Side-chain swaps in a minibinder against an HTH-type transcriptional regulator

The binder covers a mostly helical surface near the C-terminal end of the target sequence, where methionine, leucine and phenylalanine side chains lie among charged ones. The target is an HTH-type transcriptional regulator from Bacillota, and the binder is a 91-residue minibinder that meets it with two helices. Nothing here is assayed; all structures and effects on binding are a model's predictions.

Target sequence: MDEKLTQSRDSLIQALGRQSAFWGLGKTAGEMYAVLYLSAEPVSLEELAQRLKVTKGNISIAVRQLEQLGMVRRSWQKGDRRVFFEVETDFWKIAHSVLGLRHKPEFDQSFNLVEESTRLAKQAVPSEERDIVIKRLQMLQEFYCTLDSVVEAVLAINPDRLKTVVEMFKLLASGGKQHDKNEK

Starting binder: SEYERQLRRLMRRLRRQHRALARVRRKILRRINEILDLSRDIRFAGGNDQDLLRQKAAAQAAKAVLAAELDRIDIVTEDIIRQIRELQAAH

Computed backbone of the complex, before any changes:
Amino acid sequence: MDEKLTQSRDSLIQALGRQSAFWGLGKTAGEMYAVLYLSAEPVSLEELAQRLKVTKGNISIAVRQLEQLGMVRRSWQKGDRRVFFEVETDFWKIAHSVLGLRHKPEFDQSFNLVEESTRLAKQAVPSEERDIVIKRLQMLQEFYCTLDSVVEAVLAINPDRLKTVVEMFKLLASGGKQHDKNEK
Amino acid sequence: SEYERQLRRLMRRLRRQHRALARVRRKILRRINEILDLSRDIRFAGGNDQDLLRQKAAAQAAKAVLAAELDRIDIVTEDIIRQIRELQAAH
């Protein structure tokens, strides 16, 4: 394998490993996605574990997380008992799935905690302190309602439509005049 | 040339879809903002103002109609893009 190609693969593995760790998915999930994304062919679970130097148990956990998000899918080769994996490459579809399946539930949980805090404050003995706390919690609830509406607006967009909108903008920007042999 | 005439026609159709998409997107954003404002007013009124609740439900229904309109624009847009790609490949 070309030395520059190896460096490129390693760089992406590190970058996506760090990003997935930041998202709370663990480093291995992002590293696995990077390996699969840069692979010309589906990759077996055993090869993923070997390449990333992780246990089969750890790679299996990463697989489940990525499958739940629609970022990878199983692939079987006829005559081979092993299970292979390949990636979803429509990044708009992935981003929509991550927002709806990971970030929205975490946001909803936070919103519920703010509402519970408000309920508890309203049960307190009347005081000026209580009224200030309730007012501040209500301001925070309003902010969360605004964010909820923005998130709902994004999630209401059909993810397949996002790709179409991008292609439309590309054609409009070029006036349809570009001849790109790579698009055959 | 005929290629250029056909491409211009398809690009005009695509621009019409872009304008339609932009119009519907603006309407959806207005409905989202309206729903947000009504949600605040409902909370301020104690949660049981039936006129405000009715207004919110109407805005939500209007938003759903607009979402369906986006789907229709998407179908037409995909077809136009497909035709442009076919025209370019044949040229």

Each mutant carries swaps in the binder and is compared with the parent, the best design so far.

If p.Leu21Lys and p.Asp74Gln were adopted, would they be worth keeping? No, predicted binding declines. In the parent, Leu21 on helix 1 grazes target Val165 and Met168, and Asp74 on helix 2 rests against target Arg161. The mutant has no reliably modelled pose. A charge beside nonpolar residues may be unwelcome, but the two swaps cannot be judged separately.

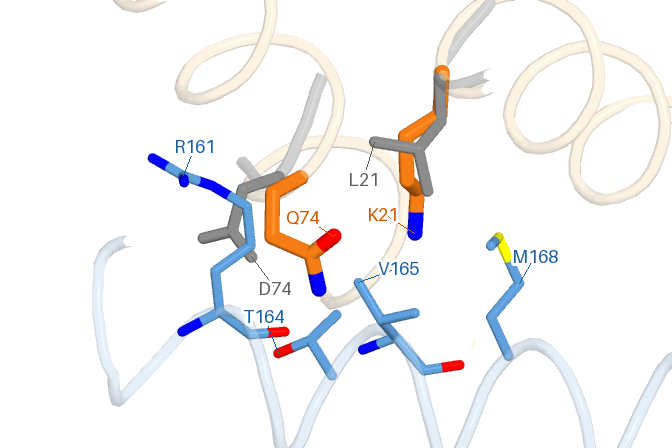
Swaps p.Leu21Lys and p.Asp74Gln laid onto the parent's pose, with old side chains gray, new ones orange, and target Arg161, Thr164, Val165 and Met168 blue. Only one of the repeated predictions is pictured each time, with dashes for its possible hydrogen bonds; the text counts only contacts that most of the models share.

The mutant with p.Leu7Ala and p.Leu14Lys binds better than the parent: agree or disagree? Disagree; it is predicted to bind worse. On helix 1, Leu7 only brushes target Gly176, whereas Leu14 nestles against target Met168, Leu171 and Leu172. The mutant cannot be placed with confidence. Lysine in that hydrophobic patch is the likelier culprit, though neither swap is tested alone.

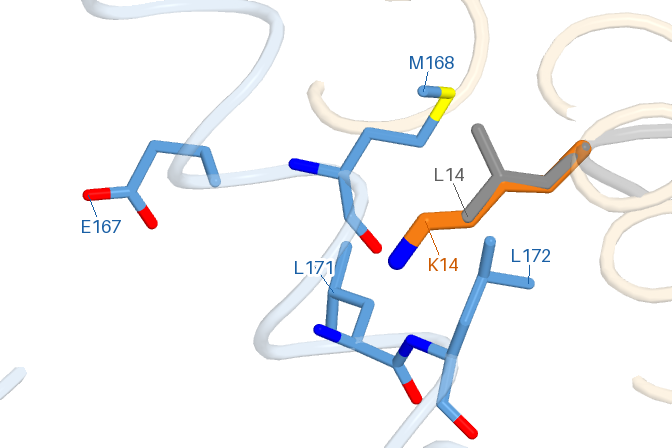
Swap p.Leu14Lys laid onto the parent's pose, beside target Glu167, Met168, Leu171 and Leu172.

Does p.Asp71Gln compromise binding? Yes, according to the prediction. Asp71 on helix 2 lightly touches target Asn158 and Arg161, and with glutamine no dependable pose emerges. Losing a negative charge near that arginine may be the cost.

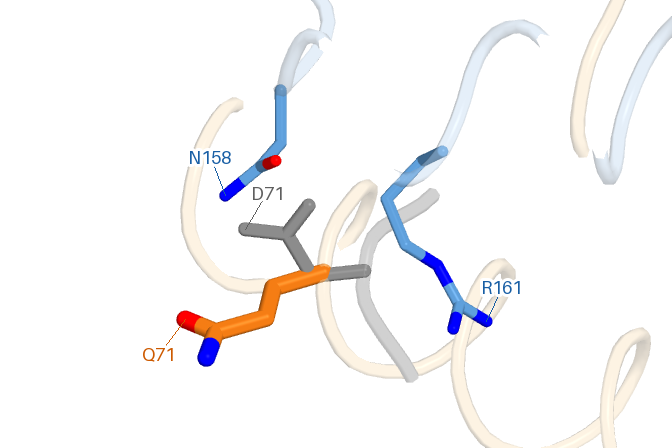
Swap p.Asp71Gln with target Asn158 and Arg161.

Does p.Leu70Trp make the binder hold the target better? No, computed binding is worse. Leu70 on helix 2 makes no consistent target contact, and the mutant's placement is uncertain. Tryptophan may be too bulky here, but the contacts offer no explanation.

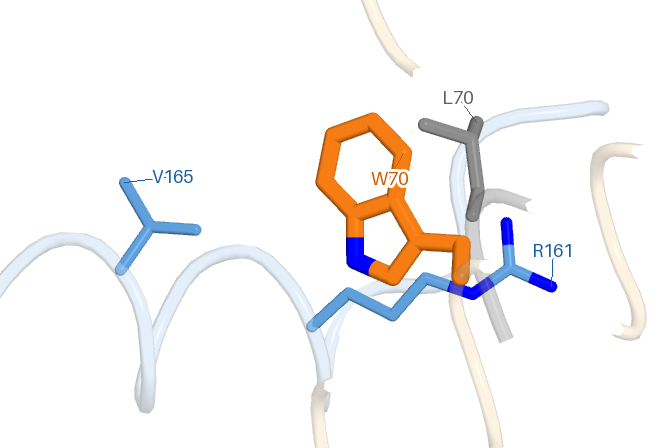
Swap p.Leu70Trp with target Arg161 and Val165.

Does p.Leu36Arg weaken or strengthen the binder's grip? It greatly strengthens the predicted grip. Leu36 on helix 1 hardly reaches target Ser149. Arg36 lies against target Phe111, Cys145 and Asp148, forming a salt bridge with that aspartate and a hydrogen bond to Ser149. Its long stem and charged tip appear to suit this mixed surface. Further along, binder Arg40 now meets target Glu115, and binder Arg43 hydrogen-bonds to target Asn112. This mutant becomes the parent.

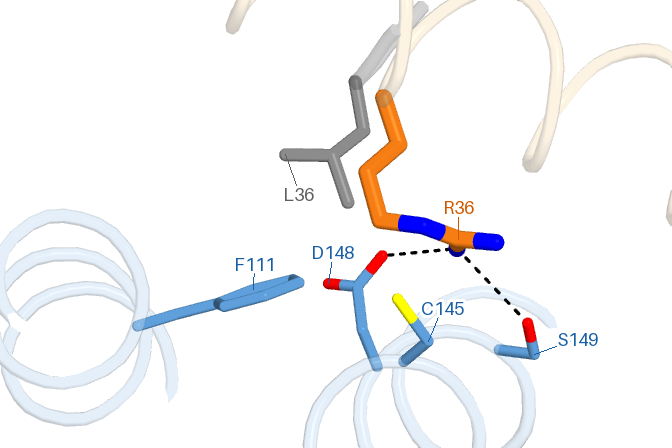
Swap p.Leu36Arg, with the old binder laid onto the new pose, beside target Phe111, Cys145, Asp148 and Ser149.

Would p.Arg25Met be worth keeping? Yes, predicted binding improves by a large margin. Arg25 on helix 1 skims target Val165 and Phe169, whereas Met25 settles against target Ala153 and Ile157. All four are nonpolar, so the gain plausibly comes from replacing a poorly accommodated charge with a hydrophobic side chain. The swap is carried forward.

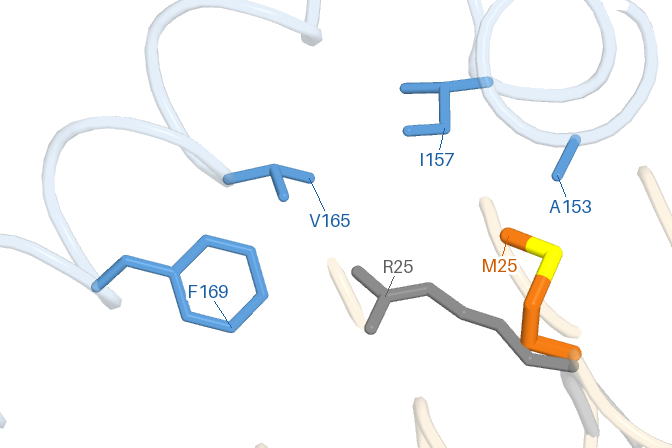
Swap p.Arg25Met with target Ala153, Ile157, Val165 and Phe169.

Combining p.Leu70Phe and p.Asp74Leu gives a better binder: agree or disagree? Agree, it is modelled to bind better. Binder position 70, which by now touches target Ile157, keeps that contact as phenylalanine. Leu74 retains the aspartate's contact with target Arg161 and adds Val165. Binder Leu21 and Ile32 also gain packing against target Met168 and Ala153, respectively. Broader hydrophobic contact is a reasonable explanation, though this mutant isolates neither swap. Both join the parent.

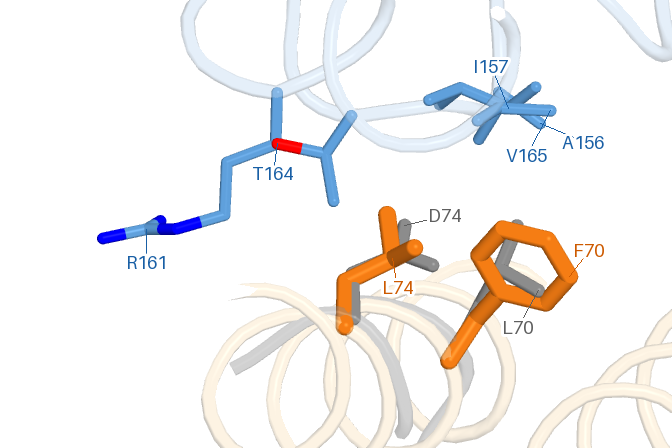
Swaps p.Leu70Phe and p.Asp74Leu with target Ala156, Ile157, Arg161, Thr164 and Val165.

Does p.His18Tyr compromise binding? No, the prediction roughly matches the parent's. Either ring on helix 1 sits against target Met168, Phe169 and Leu172, suggesting that both fill the space adequately. Binder Phe44 gains contact with target Glu115, while binder Met25 loses target Ile157 and binder Gln88 loses its backbone hydrogen bond to target Gln178. The parent keeps histidine.

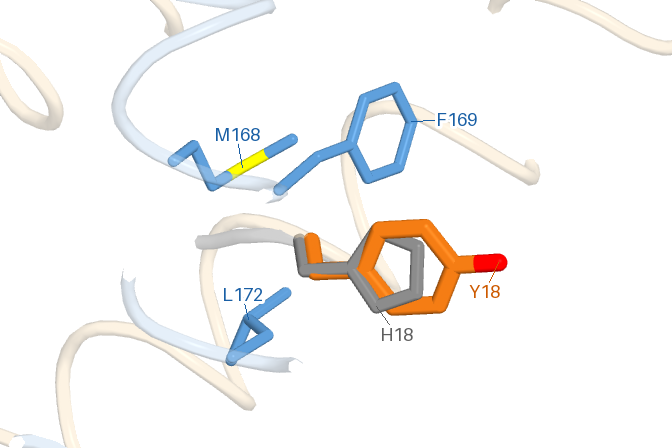
Swap p.His18Tyr with target Met168, Phe169 and Leu172.

Does p.Phe70Val improve binding? No, computed binding stays about the same. Phe70 leans on target Ile157, which the smaller valine scarcely reaches. Binder Leu21, Met25 and Arg43 also lose packing against target Met168, Ile157 and Asn112, respectively. The ring seems dispensable, which hints that Leu74 mattered more in the earlier pair. Phe70 stays.

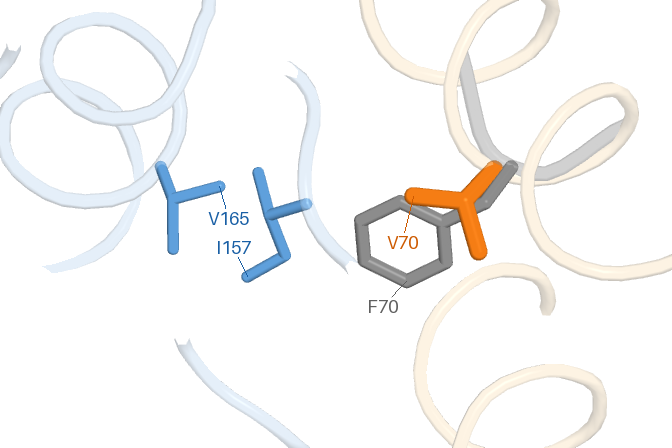
Swap p.Phe70Val with target Ile157 and Val165.

Does p.Met25Leu weaken or strengthen the grip? Neither; the predicted grip is essentially unchanged. Methionine contacts target Ala153 and Ile157, while leucine just brushes Ala153, and binder Phe44 picks up target Glu115. The earlier gain at position 25 may therefore owe more to removing arginine than to methionine's particular fit. Met25 is retained.

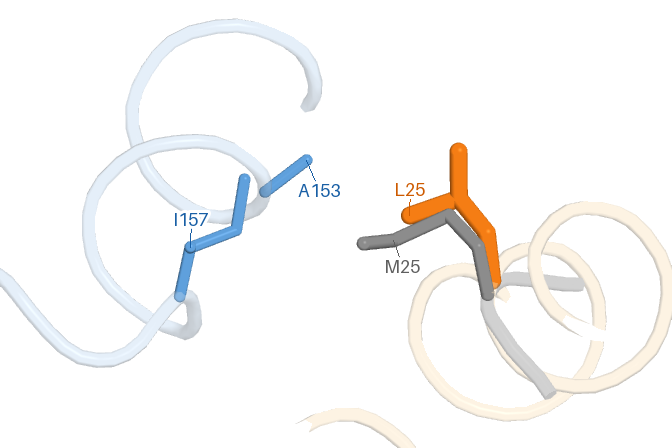
Swap p.Met25Leu with target Ala153 and Ile157.

If p.Gln88Lys were adopted, would it be worth keeping? Not especially; modelled binding barely changes. Near the end of helix 2, Gln88 hydrogen-bonds with target Gly176 and Gln178 and rests against the latter. Lysine bonds to the backbone of both, so either polar side chain seems able to serve this loop. The parent is unchanged.

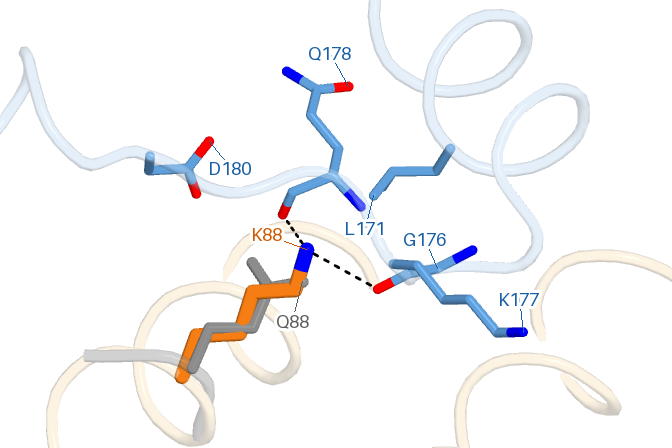
Swap p.Gln88Lys with target Leu171, Gly176, Lys177, Gln178 and Asp180.

The mutant with p.Asp71Asn and p.Ile81Gln outdoes the parent: agree or disagree? Disagree; it is predicted to bind far worse. On helix 2, Asn71 still hydrogen-bonds to target Asn158 but lacks the aspartate's salt bridge to target Arg161. Ile81 spans target Glu167, Met168 and Leu171, of which glutamine keeps only Glu167. Binder Met11 loses target Leu172 and Gly175, and binder Leu14 loses target Met168. New contacts from binder Phe70 and Leu74, to target Val165 and Thr164 respectively, do not compensate. The lost charge pair and the disturbed hydrophobic cluster could each contribute, and neither swap is kept.

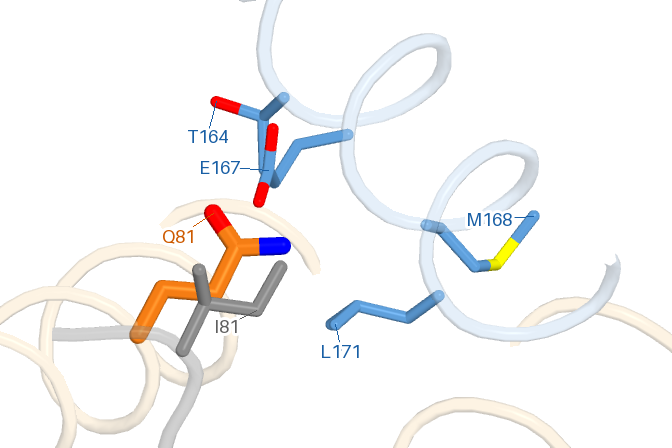
Swap p.Ile81Gln with target Thr164, Glu167, Met168 and Leu171.

Does p.Arg40Gln compromise binding? No, it is computed to be about level with the parent. Arg40 on helix 1 touches target Glu115 without a salt bridge, and glutamine touches target Phe111 instead. One modest contact apparently replaces another, and Arg40 remains.

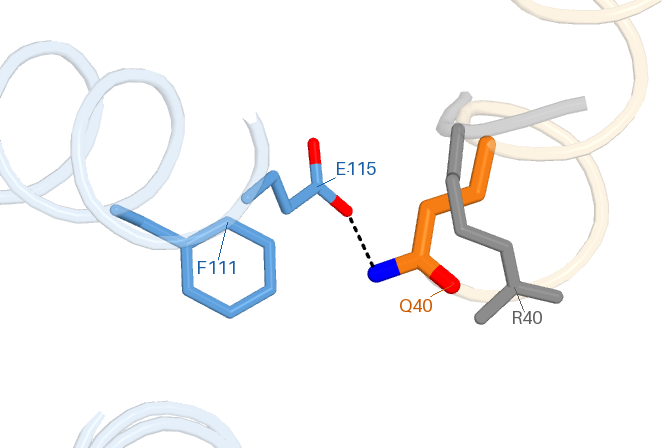
Swap p.Arg40Gln with target Phe111 and Glu115.

Does p.Leu29Ile make a better binder? No, expected binding is much the same. This helix 1 side chain shifts from target Ser149 to Ala153. Equal size and similar hydrophobicity probably make the two interchangeable, and the parent keeps leucine.

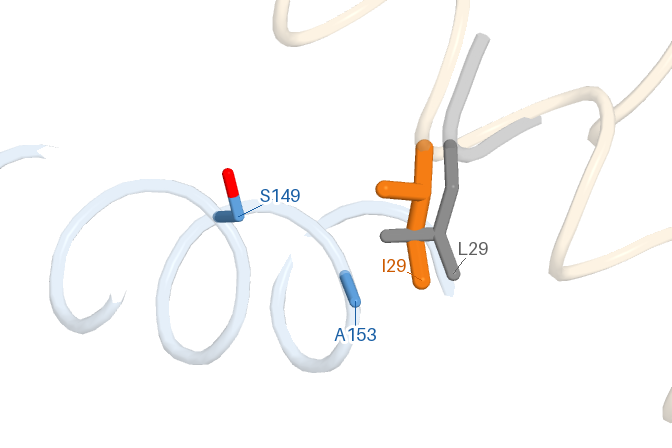
Swap p.Leu29Ile with target Ser149 and Ala153.

Would p.Leu21Ala loosen or tighten the grip? Neither, as far as the prediction goes. Leu21 rests on target Met168, while alanine has no lasting target contact, and binder His18 also loses target Phe169. Packing at position 21 thus appears optional, so any harm from the earlier lysine more likely came from its charge than from the missing leucine. Leu21 stays.

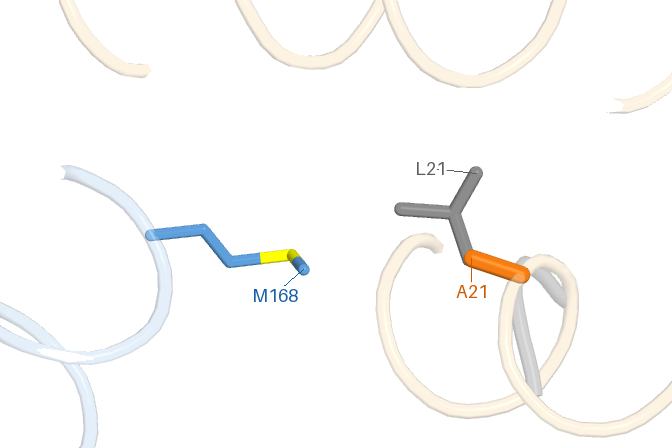
Swap p.Leu21Ala with target Met168.

The best design overall carries p.Arg25Met, p.Leu36Arg, p.Leu70Phe and p.Asp74Leu. It is predicted to bind far better than the start, with a confidently modelled interface.

Final binder: SEYERQLRRLMRRLRRQHRALARVMRKILRRINEIRDLSRDIRFAGGNDQDLLRQKAAAQAAKAVLAAEFDRILIVTEDIIRQIRELQAAH

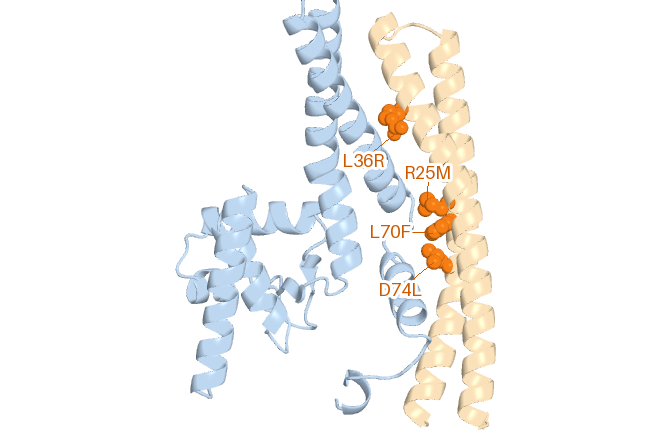
The whole final complex, with the target pale blue, the binder pale orange, and side chains that differ from the start as orange spheres.

Against this target, the predictions most clearly favor arginine at binder position 36, reaching target Asp148 and Ser149, and a nonpolar methionine or leucine at position 25, near target Ala153. Paired swaps lend less direct support to binder Leu74 beside target Val165, and to binder Leu14 and Ile81 on the patch around target Met168 and Leu171. Aspartate is favored at binder position 71, opposite target Arg161.

Binder positions 18, 21, 29, 40, 70 and 88 each accept an alternative with little predicted change. The predictions argue against tryptophan at position 70, against removing the negative charge at 71, and against putting lysine, arginine or glutamine where the binder meets the target's hydrophobic patches.